# Side-chain changes in a minibinder against bacterial 2-aminomuconate deaminase

Target, 2-aminomuconate deaminase: MKEYRNPSNVYPPTSYTHQIEITGSERLLVLSGQVGRKEDGSVPEDPIEQLDVALENLLRNLQAANMDAQDIVKLTFYHVGEIDTTRRRELIASRLGGHKPCSTLLFITALANPTLKVEIDAWASSSS

Starting minibinder, 64 residues: MKVRTIRADMSSADPAFILKIFRDNIELYLDGGYELKSVEPVTKDGRRYLAATFVREPNAPRNR

A model of the two together, with the target as the first chain:
Amino acid sequence: MKEYRNPSNVYPPTSYTHQIEITGSERLLVLSGQVGRKEDGSVPEDPIEQLDVALENLLRNLQAANMDAQDIVKLTFYHVGEIDTTRRRELIASRLGGHKPCSTLLFITALANPTLKVEIDAWASSSS
Amino acid sequence: MKVRTIRADMSSADPAFILKIFRDNIELYLDGGYELKSVEPVTKDGRRYLAATFVREPNAPRNR
């Protein structure tokens, strides 16, 4: 069972949830970081396109475990360089179907390969 | 049975971008073994959306 809480004495979140408490018997899914690499190995130059590819890779990993975006409990976004924050927000909201898991956003100096501009860590949990 | 709804915010400043993501997301759900039940216009809080509703039985085979 998942309980979502935004404590009234902590600043209100907009596009995430402050905490999710998991109790009882749930399957836990831990994912390696997902990057903006397509099936053919190519990486788009545009960081918004890389974000979309990374989100799709994340969602396909969830599907392999019989999960979907609603089962995500935590996301960590790593960005290199600038990205259109409005398009970023809209893209994430669309891919997650309005689901607002716990989230951390970081802008960092580099990822493992200089062509990579986005990486996403995720944890998911399902009662089934 | 899982029921899922995804939305495309057609009141966005760039609805063509949002619609592309929406179509890609529909394909992803179909690949994941969901059945598309409806796509309907919805208004919420003064904004216009397209809403796609999916269902899936537990352990349903994924489409190829």

The site consisted mainly of target helices and their adjoining loops. In the starting design, the binder's first helix lay against target residues from Ile48 to Gln63 and from Arg87 to Arg95, a mixed surface of charged and hydrophobic side chains. The binder's first strand met an acidic patch at target Asp68 and Asp71.

All structures and effects on binding described here were computed, not measured. Each round started from the current lead, the best design up to that point. Residues belong to the binder unless identified as the target's.

## Round 1: Asp24Leu/Leu28Phe

The Asp24Leu/Leu28Phe variant was predicted to bind less strongly than the starting design, which remained the current lead. On the original helix, Asp24 sat near the like-charged target Asp52, while Leu28 rested against target Leu59, Arg60 and Gln63. The variant could not be placed reliably on the target, so its contacts were unknown, and neither change could be blamed alone.

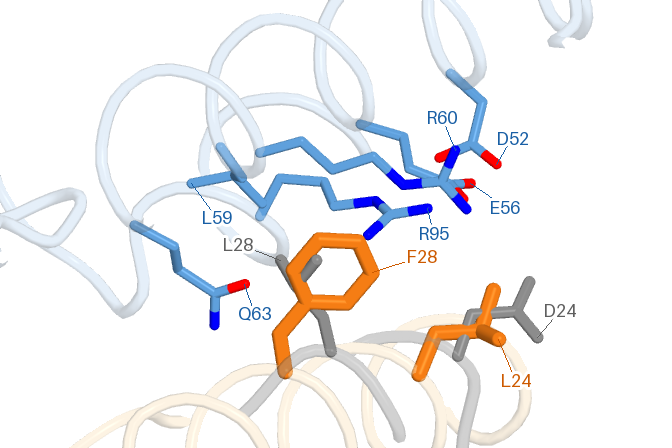
Asp24Leu/Leu28Phe, with old side chains in gray, new ones in orange, and target Asp52, Glu56, Leu59, Arg60, Gln63 and Arg95 in blue. Only one of the repeated predictions is pictured each time, with dashes for its possible hydrogen bonds; the text counts only contacts that most of the models share.

## Round 2: Val42Ile

Val42Ile appeared to have no effect on predicted binding and was not kept. Neither side chain at this position on the second strand made lasting contact with the target.

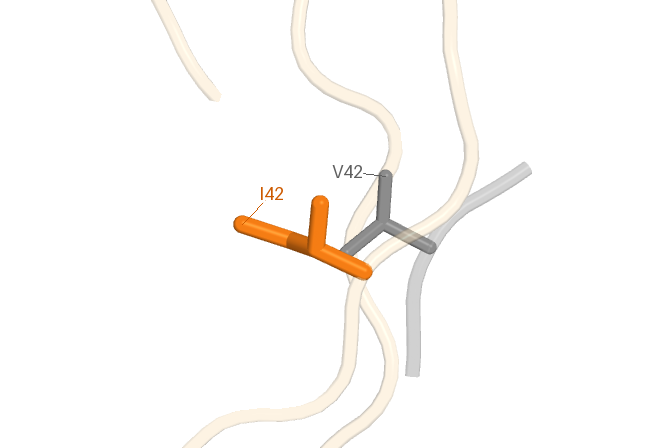
Val42Ile, with no target residue near enough to draw.

## Round 3: Thr5Ile

The Thr5Ile variant was expected to bind about as tightly as the current lead, so Thr5 stayed. Both residues only grazed target Gly97 from the first strand, which suggested that a more hydrophobic side chain had little to rest against.

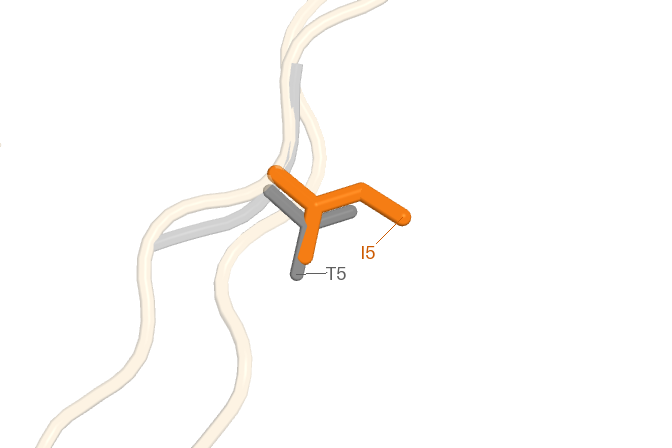
Thr5Ile, with no target residue within drawing range.

## Round 4: Phe17Arg

When Phe17Arg was introduced, the modelled complex was tighter, and the variant became the current lead. Phe17, on the helix, had lain against target Ile48, Arg87 and Leu91. Arginine instead formed salt bridges with target Glu49 and Asp52, which apparently outweighed both the lost packing and the nearby positive charge of target Arg87.

Other contacts shifted too. Lys2 traded its hydrogen bond to the target Asn66 backbone for bonds to target Ser126 and Ser128, and the Thr5 backbone bonded to target Gln70. Ile18 lost its packing against target Glu90, as did Ile21 against target Leu91.

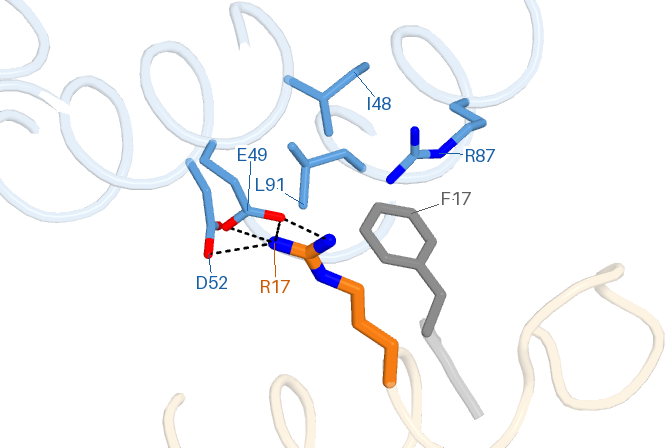
Phe17Arg beside target Ile48, Glu49, Asp52, Arg87 and Leu91.

## Round 5: Arg56Asn

The Arg56Asn variant probably bound less strongly, according to the prediction, and was dropped. Arg56 had reached from the third strand to hydrogen-bond with target Asn66. Asparagine, presumably too short, made no stable contact, and Leu28 also lost its packing against target Arg60.

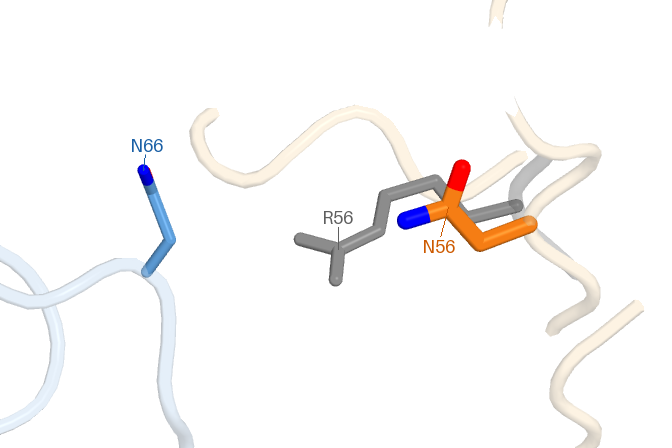
Arg56Asn with target Asn66.

## Round 6: Leu28Glu

Leu28Glu appeared to impair modelled binding and was not kept. Leucine had nestled against target Leu59 and Arg60, with a backbone hydrogen bond to target Gln63. Glutamate merely brushed that glutamine. A carboxylate was likely a poor partner for the hydrophobic surface of target Leu59, even with an arginine next door.

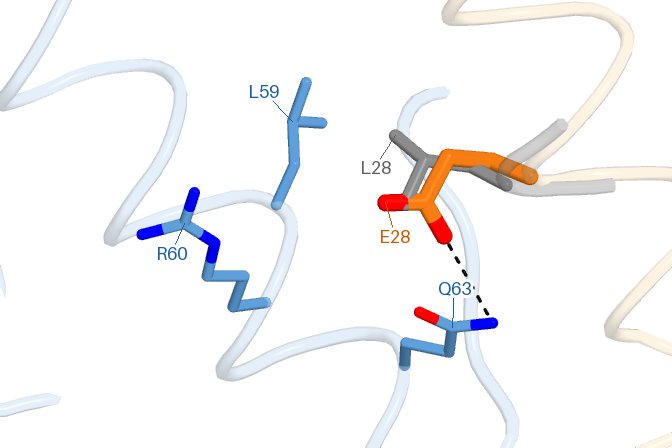
Leu28Glu with target Leu59, Arg60 and Gln63.

## Round 7: Asn25Thr

The Asn25Thr variant was expected to bind far more weakly than the current lead and was discarded. Asn25, in the helix, had hydrogen-bonded to the backbone of target Ser94, whereas threonine hardly reached target Ser94 or Arg95. Its shorter, branched side chain probably could not replace the amide. Although some contacts formed elsewhere, Arg17 lost its salt bridge to target Glu49, and Lys2 its bonds to target Ser126 and Ser128.

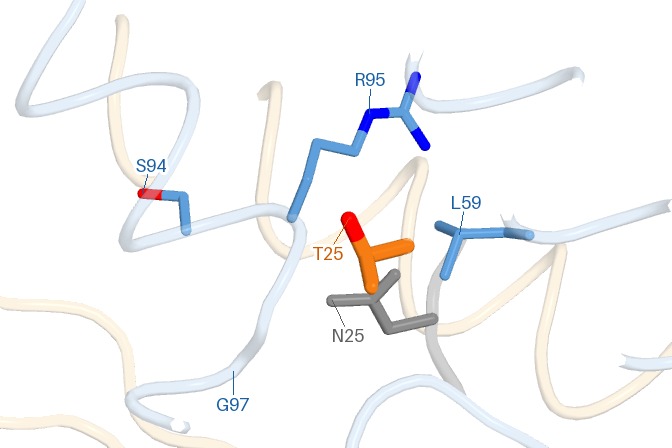
Asn25Thr among target Leu59, Ser94, Arg95 and Gly97.

## Round 8: Arg17Tyr

With Arg17Tyr, the computed complex was much weaker, so Arg17 stayed. Tyrosine leaned on target Leu91 but gave up the salt bridges to target Glu49 and Asp52. Asp24 also lost a salt bridge to target Arg95. Together with round 4, this suggested that charge pairing was worth more than aromatic packing at position 17.

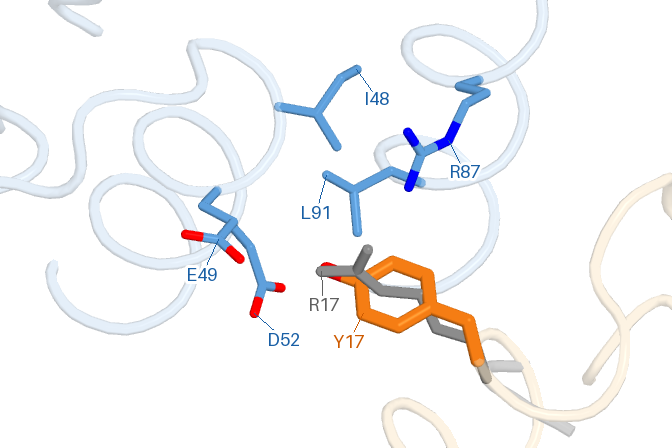
Arg17Tyr beside target Ile48, Glu49, Asp52, Arg87 and Leu91.

## Round 9: Ile21Leu

The Ile21Leu variant was predicted to bind far less strongly and was set aside. Isoleucine had fitted against target Ser94 and Arg95, while leucine touched target Leu91 and Ser94. Arg17 lost target Glu49, and Lys2 moved from target Ser126 and Ser128 to target Asn66 and Asp71. Since the two side chains are isomers, branching probably mattered, perhaps by altering how the helix was seated.

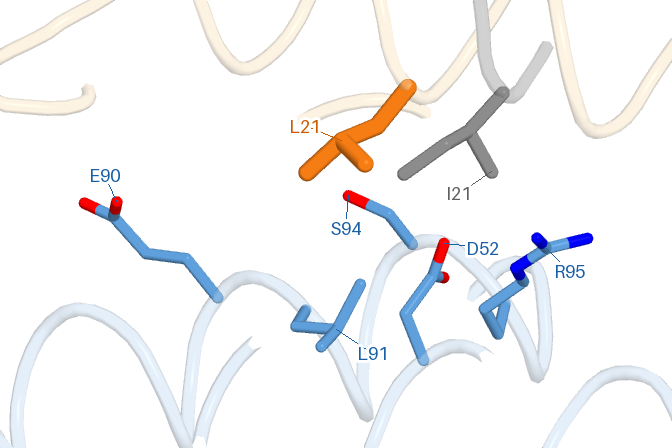
Ile21Leu with target Asp52, Glu90, Leu91, Ser94 and Arg95.

## Round 10: Arg4Gly

Arg4Gly appeared to weaken predicted binding and was not carried forward. From the first strand, Arg4 had lain along target Asp68 and Gln70 and formed salt bridges with target Asp68 and Asp71. Glycine left only a glancing contact with target Gln70. Lys2 took over the salt bridges, apparently without making up the loss, and glycine may also have loosened the strand.

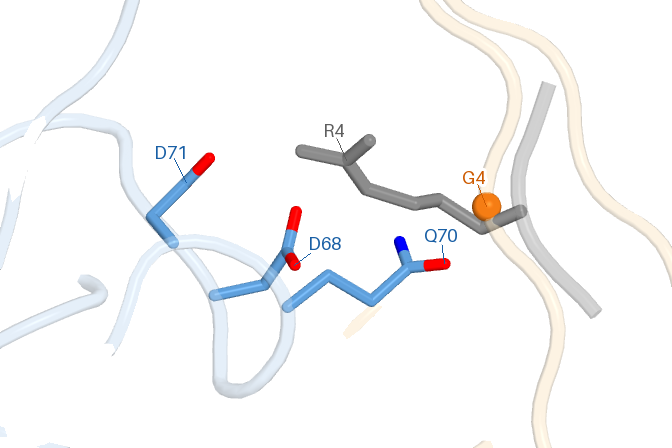
Arg4Gly with target Asp68, Gln70 and Asp71.

## Round 11: Arg7Gln/Gly32Ile

The Arg7Gln/Gly32Ile variant was expected to bind more tightly and became the current lead. Position 7, on the first strand, kept its main-chain hydrogen bond with target Gly97. On the helix, Gly32 had scarcely met the target, whereas isoleucine covered target Gln63, Asn66, Met67 and Asp68. Asp31 replaced the Leu28 backbone as hydrogen-bond partner of target Gln63, and Leu28 lost its packing against target Arg60. The new packing at position 32 was the likelier cause of the gain, but neither change was tried alone.

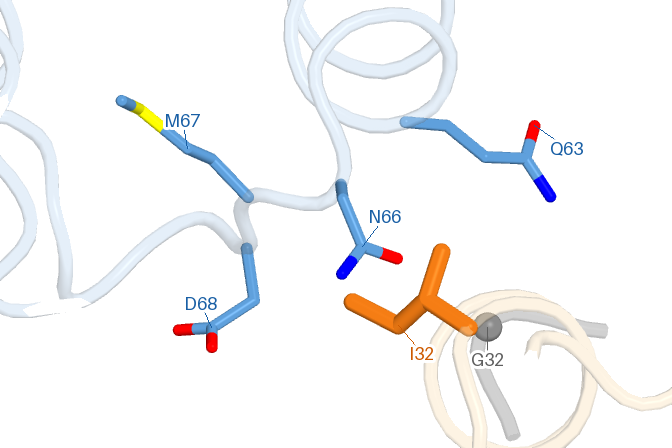
Gly32Ile with target Gln63, Asn66, Met67 and Asp68.

## Round 12: Asp24Arg

When Asp24Arg was introduced, the modelled complex was weaker, and Asp24 was retained. Aspartate had paired with target Arg95 while lying near target Glu56. Arginine paired with that glutamate instead, but came close to target Arg60 and Arg95, and Asn25 lost a hydrogen bond to the latter's backbone. This mixed patch seemed to suit a negative charge better than a positive one.

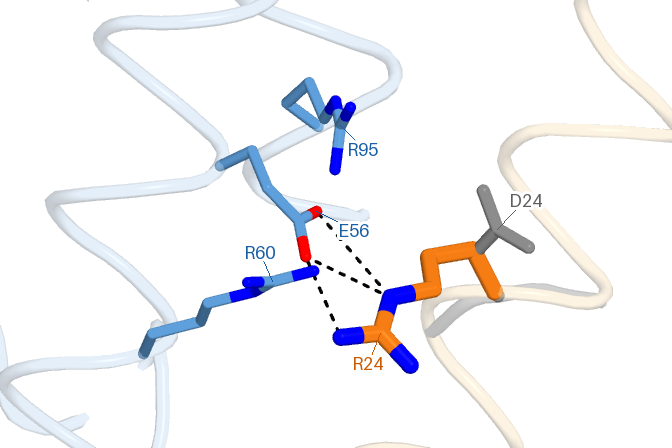
Asp24Arg among target Glu56, Arg60 and Arg95.

## Round 13: Val42Glu

The Val42Glu variant was predicted to bind about as strongly as the current lead and was not adopted. Like valine and isoleucine before it, glutamate found no steady partner on the target.

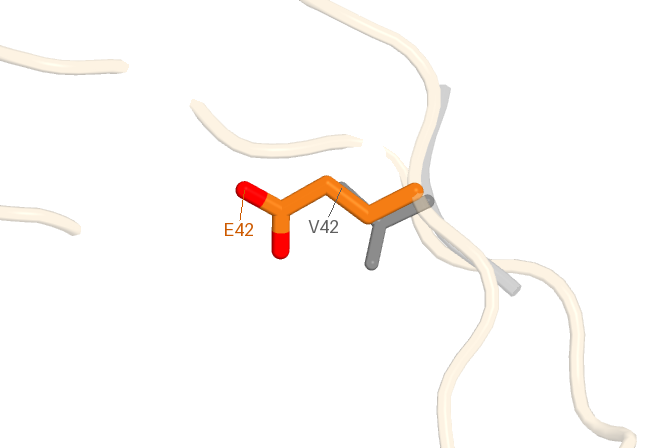
Val42Glu, with no target residue close enough to show.

## Round 14: Lys2Arg

Lys2Arg appeared to leave computed binding about the same, so Lys2 stayed. Arginine preserved the salt bridge to target Asp71 and the hydrogen bonds to target Ser126 and Ser128. It added a salt bridge to target Asp68, while Arg56 gained a bond to target Ser128. The contacts did not explain why these additions brought no benefit.

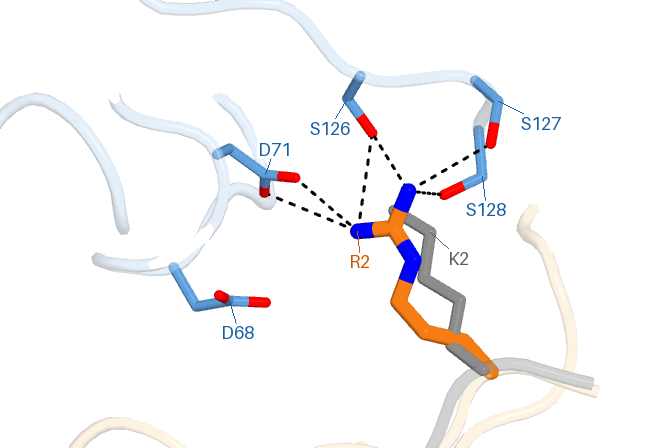
Lys2Arg with target Asp68, Asp71, Ser126, Ser127 and Ser128.

## Round 15: Arg62His

The Arg62His variant was expected to bind about as tightly as the current lead and was not kept. Arg62, in the C-terminal loop, had only skimmed target Gln63, Ala64 and Asn66. Histidine made no persistent contact, but there was probably little to lose.

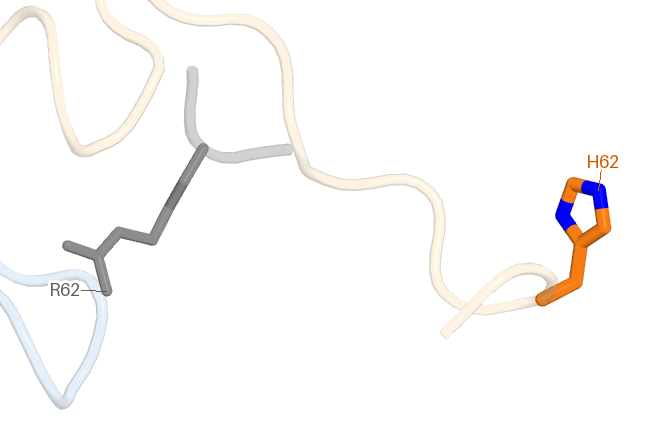
Arg62His, with the old binder laid onto the new pose and no target residue near enough to draw.

## Round 16: Ile21Phe

With Ile21Phe, the predicted complex was far weaker, and the change was rejected. Isoleucine had rested against target Ser94 and Arg95, but no dependable arrangement emerged for the variant. The ring may have been too bulky for a position that round 9 had suggested was sensitive to shape.

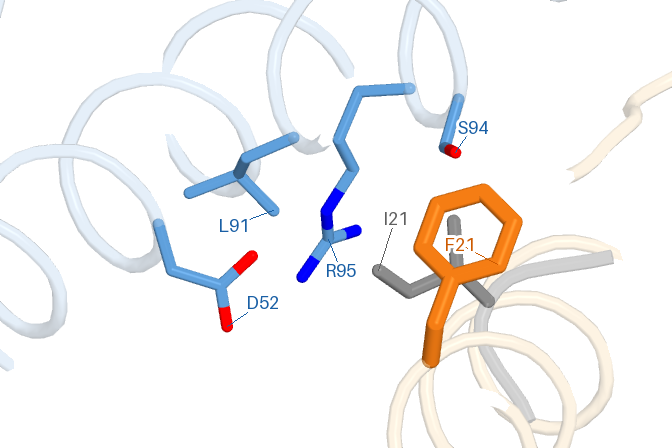
Ile21Phe with target Asp52, Leu91, Ser94 and Arg95.

## Round 17: Ala13Ser

The Ala13Ser variant was predicted to bind more strongly and became the current lead. Ala13, in the loop before the helix, had made only faint contact with target Glu90. Serine hydrogen-bonded to it through both backbone and side chain, an arrangement well suited to a carboxylate. This may have steadied the loop, as Ser12 also settled against target Glu90 and Ile18 against target Ser94.

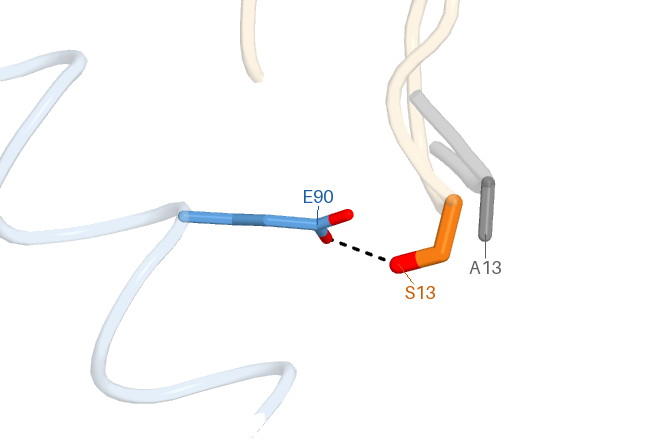
Ala13Ser with target Glu90.

## Round 18: Lys2Tyr/Ile32His

Lys2Tyr/Ile32His appeared to impair modelled binding severely and was dropped. Tyrosine lay against target Ser128 without lysine's hydrogen bonds to target Ser126 and Ser128. Histidine still touched target Gln63 and Asn66 and bonded to the latter's backbone, but lost isoleucine's packing against target Asp68. The hydrogen bonds from Asp31 to target Gln63 and from Tyr34 to target Asp68 also disappeared. Either change, or both, could have been responsible.

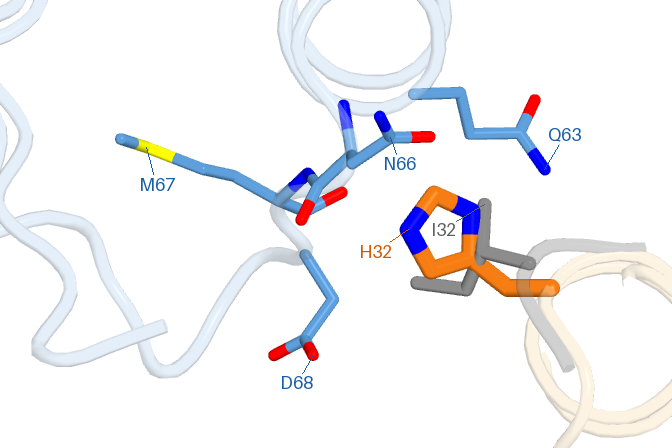
Ile32His with target Gln63, Asn66, Met67 and Asp68.

## The final design

The best design came from round 17: MKVRTIQADMSSSDPARILKIFRDNIELYLDIGYELKSVEPVTKDGRRYLAATFVREPNAPRNR

It carried Arg7Gln/Ala13Ser/Phe17Arg/Gly32Ile and was predicted to bind far better than the starting design, with a confidently modelled interface.

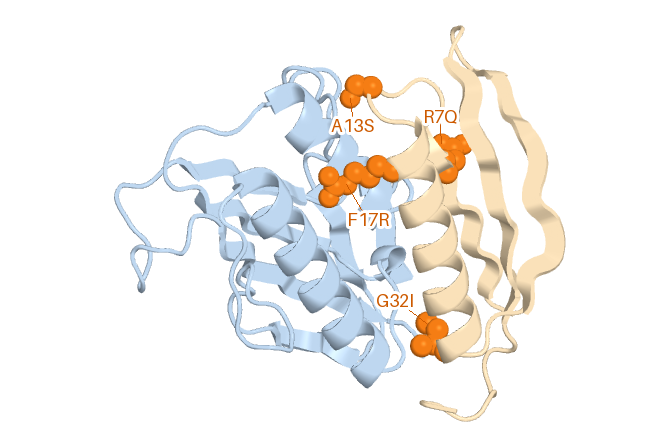
The whole final complex, with the target in pale blue, the binder in pale orange and side chains that differ from the start as orange spheres.

## What the predictions favored

Along the helix, the predictions favored arginine at 17 for target Glu49 and Asp52, isoleucine at 21 against target Ser94 and Arg95, aspartate at 24 for target Arg95, and asparagine at 25 for the target Ser94 backbone. Aliphatic packing suited position 28 and probably 32, though the latter was never changed alone.

Outside the helix, they favored serine at 13 for target Glu90, arginine at 4 for target Asp68 and Asp71, and arginine at 56 for target Asn66. Lysine and arginine served about equally at 2, and the changes tried at 5, 42 and 62 made little difference.

The changes most clearly disfavored were an aromatic ring at 17, a reshaped side chain at 21, threonine at 25, and Lys2Tyr/Ile32His together. Reversing the charge at 24, placing an acid at 28, or shortening the arginine at 4 or 56 also weakened predicted binding.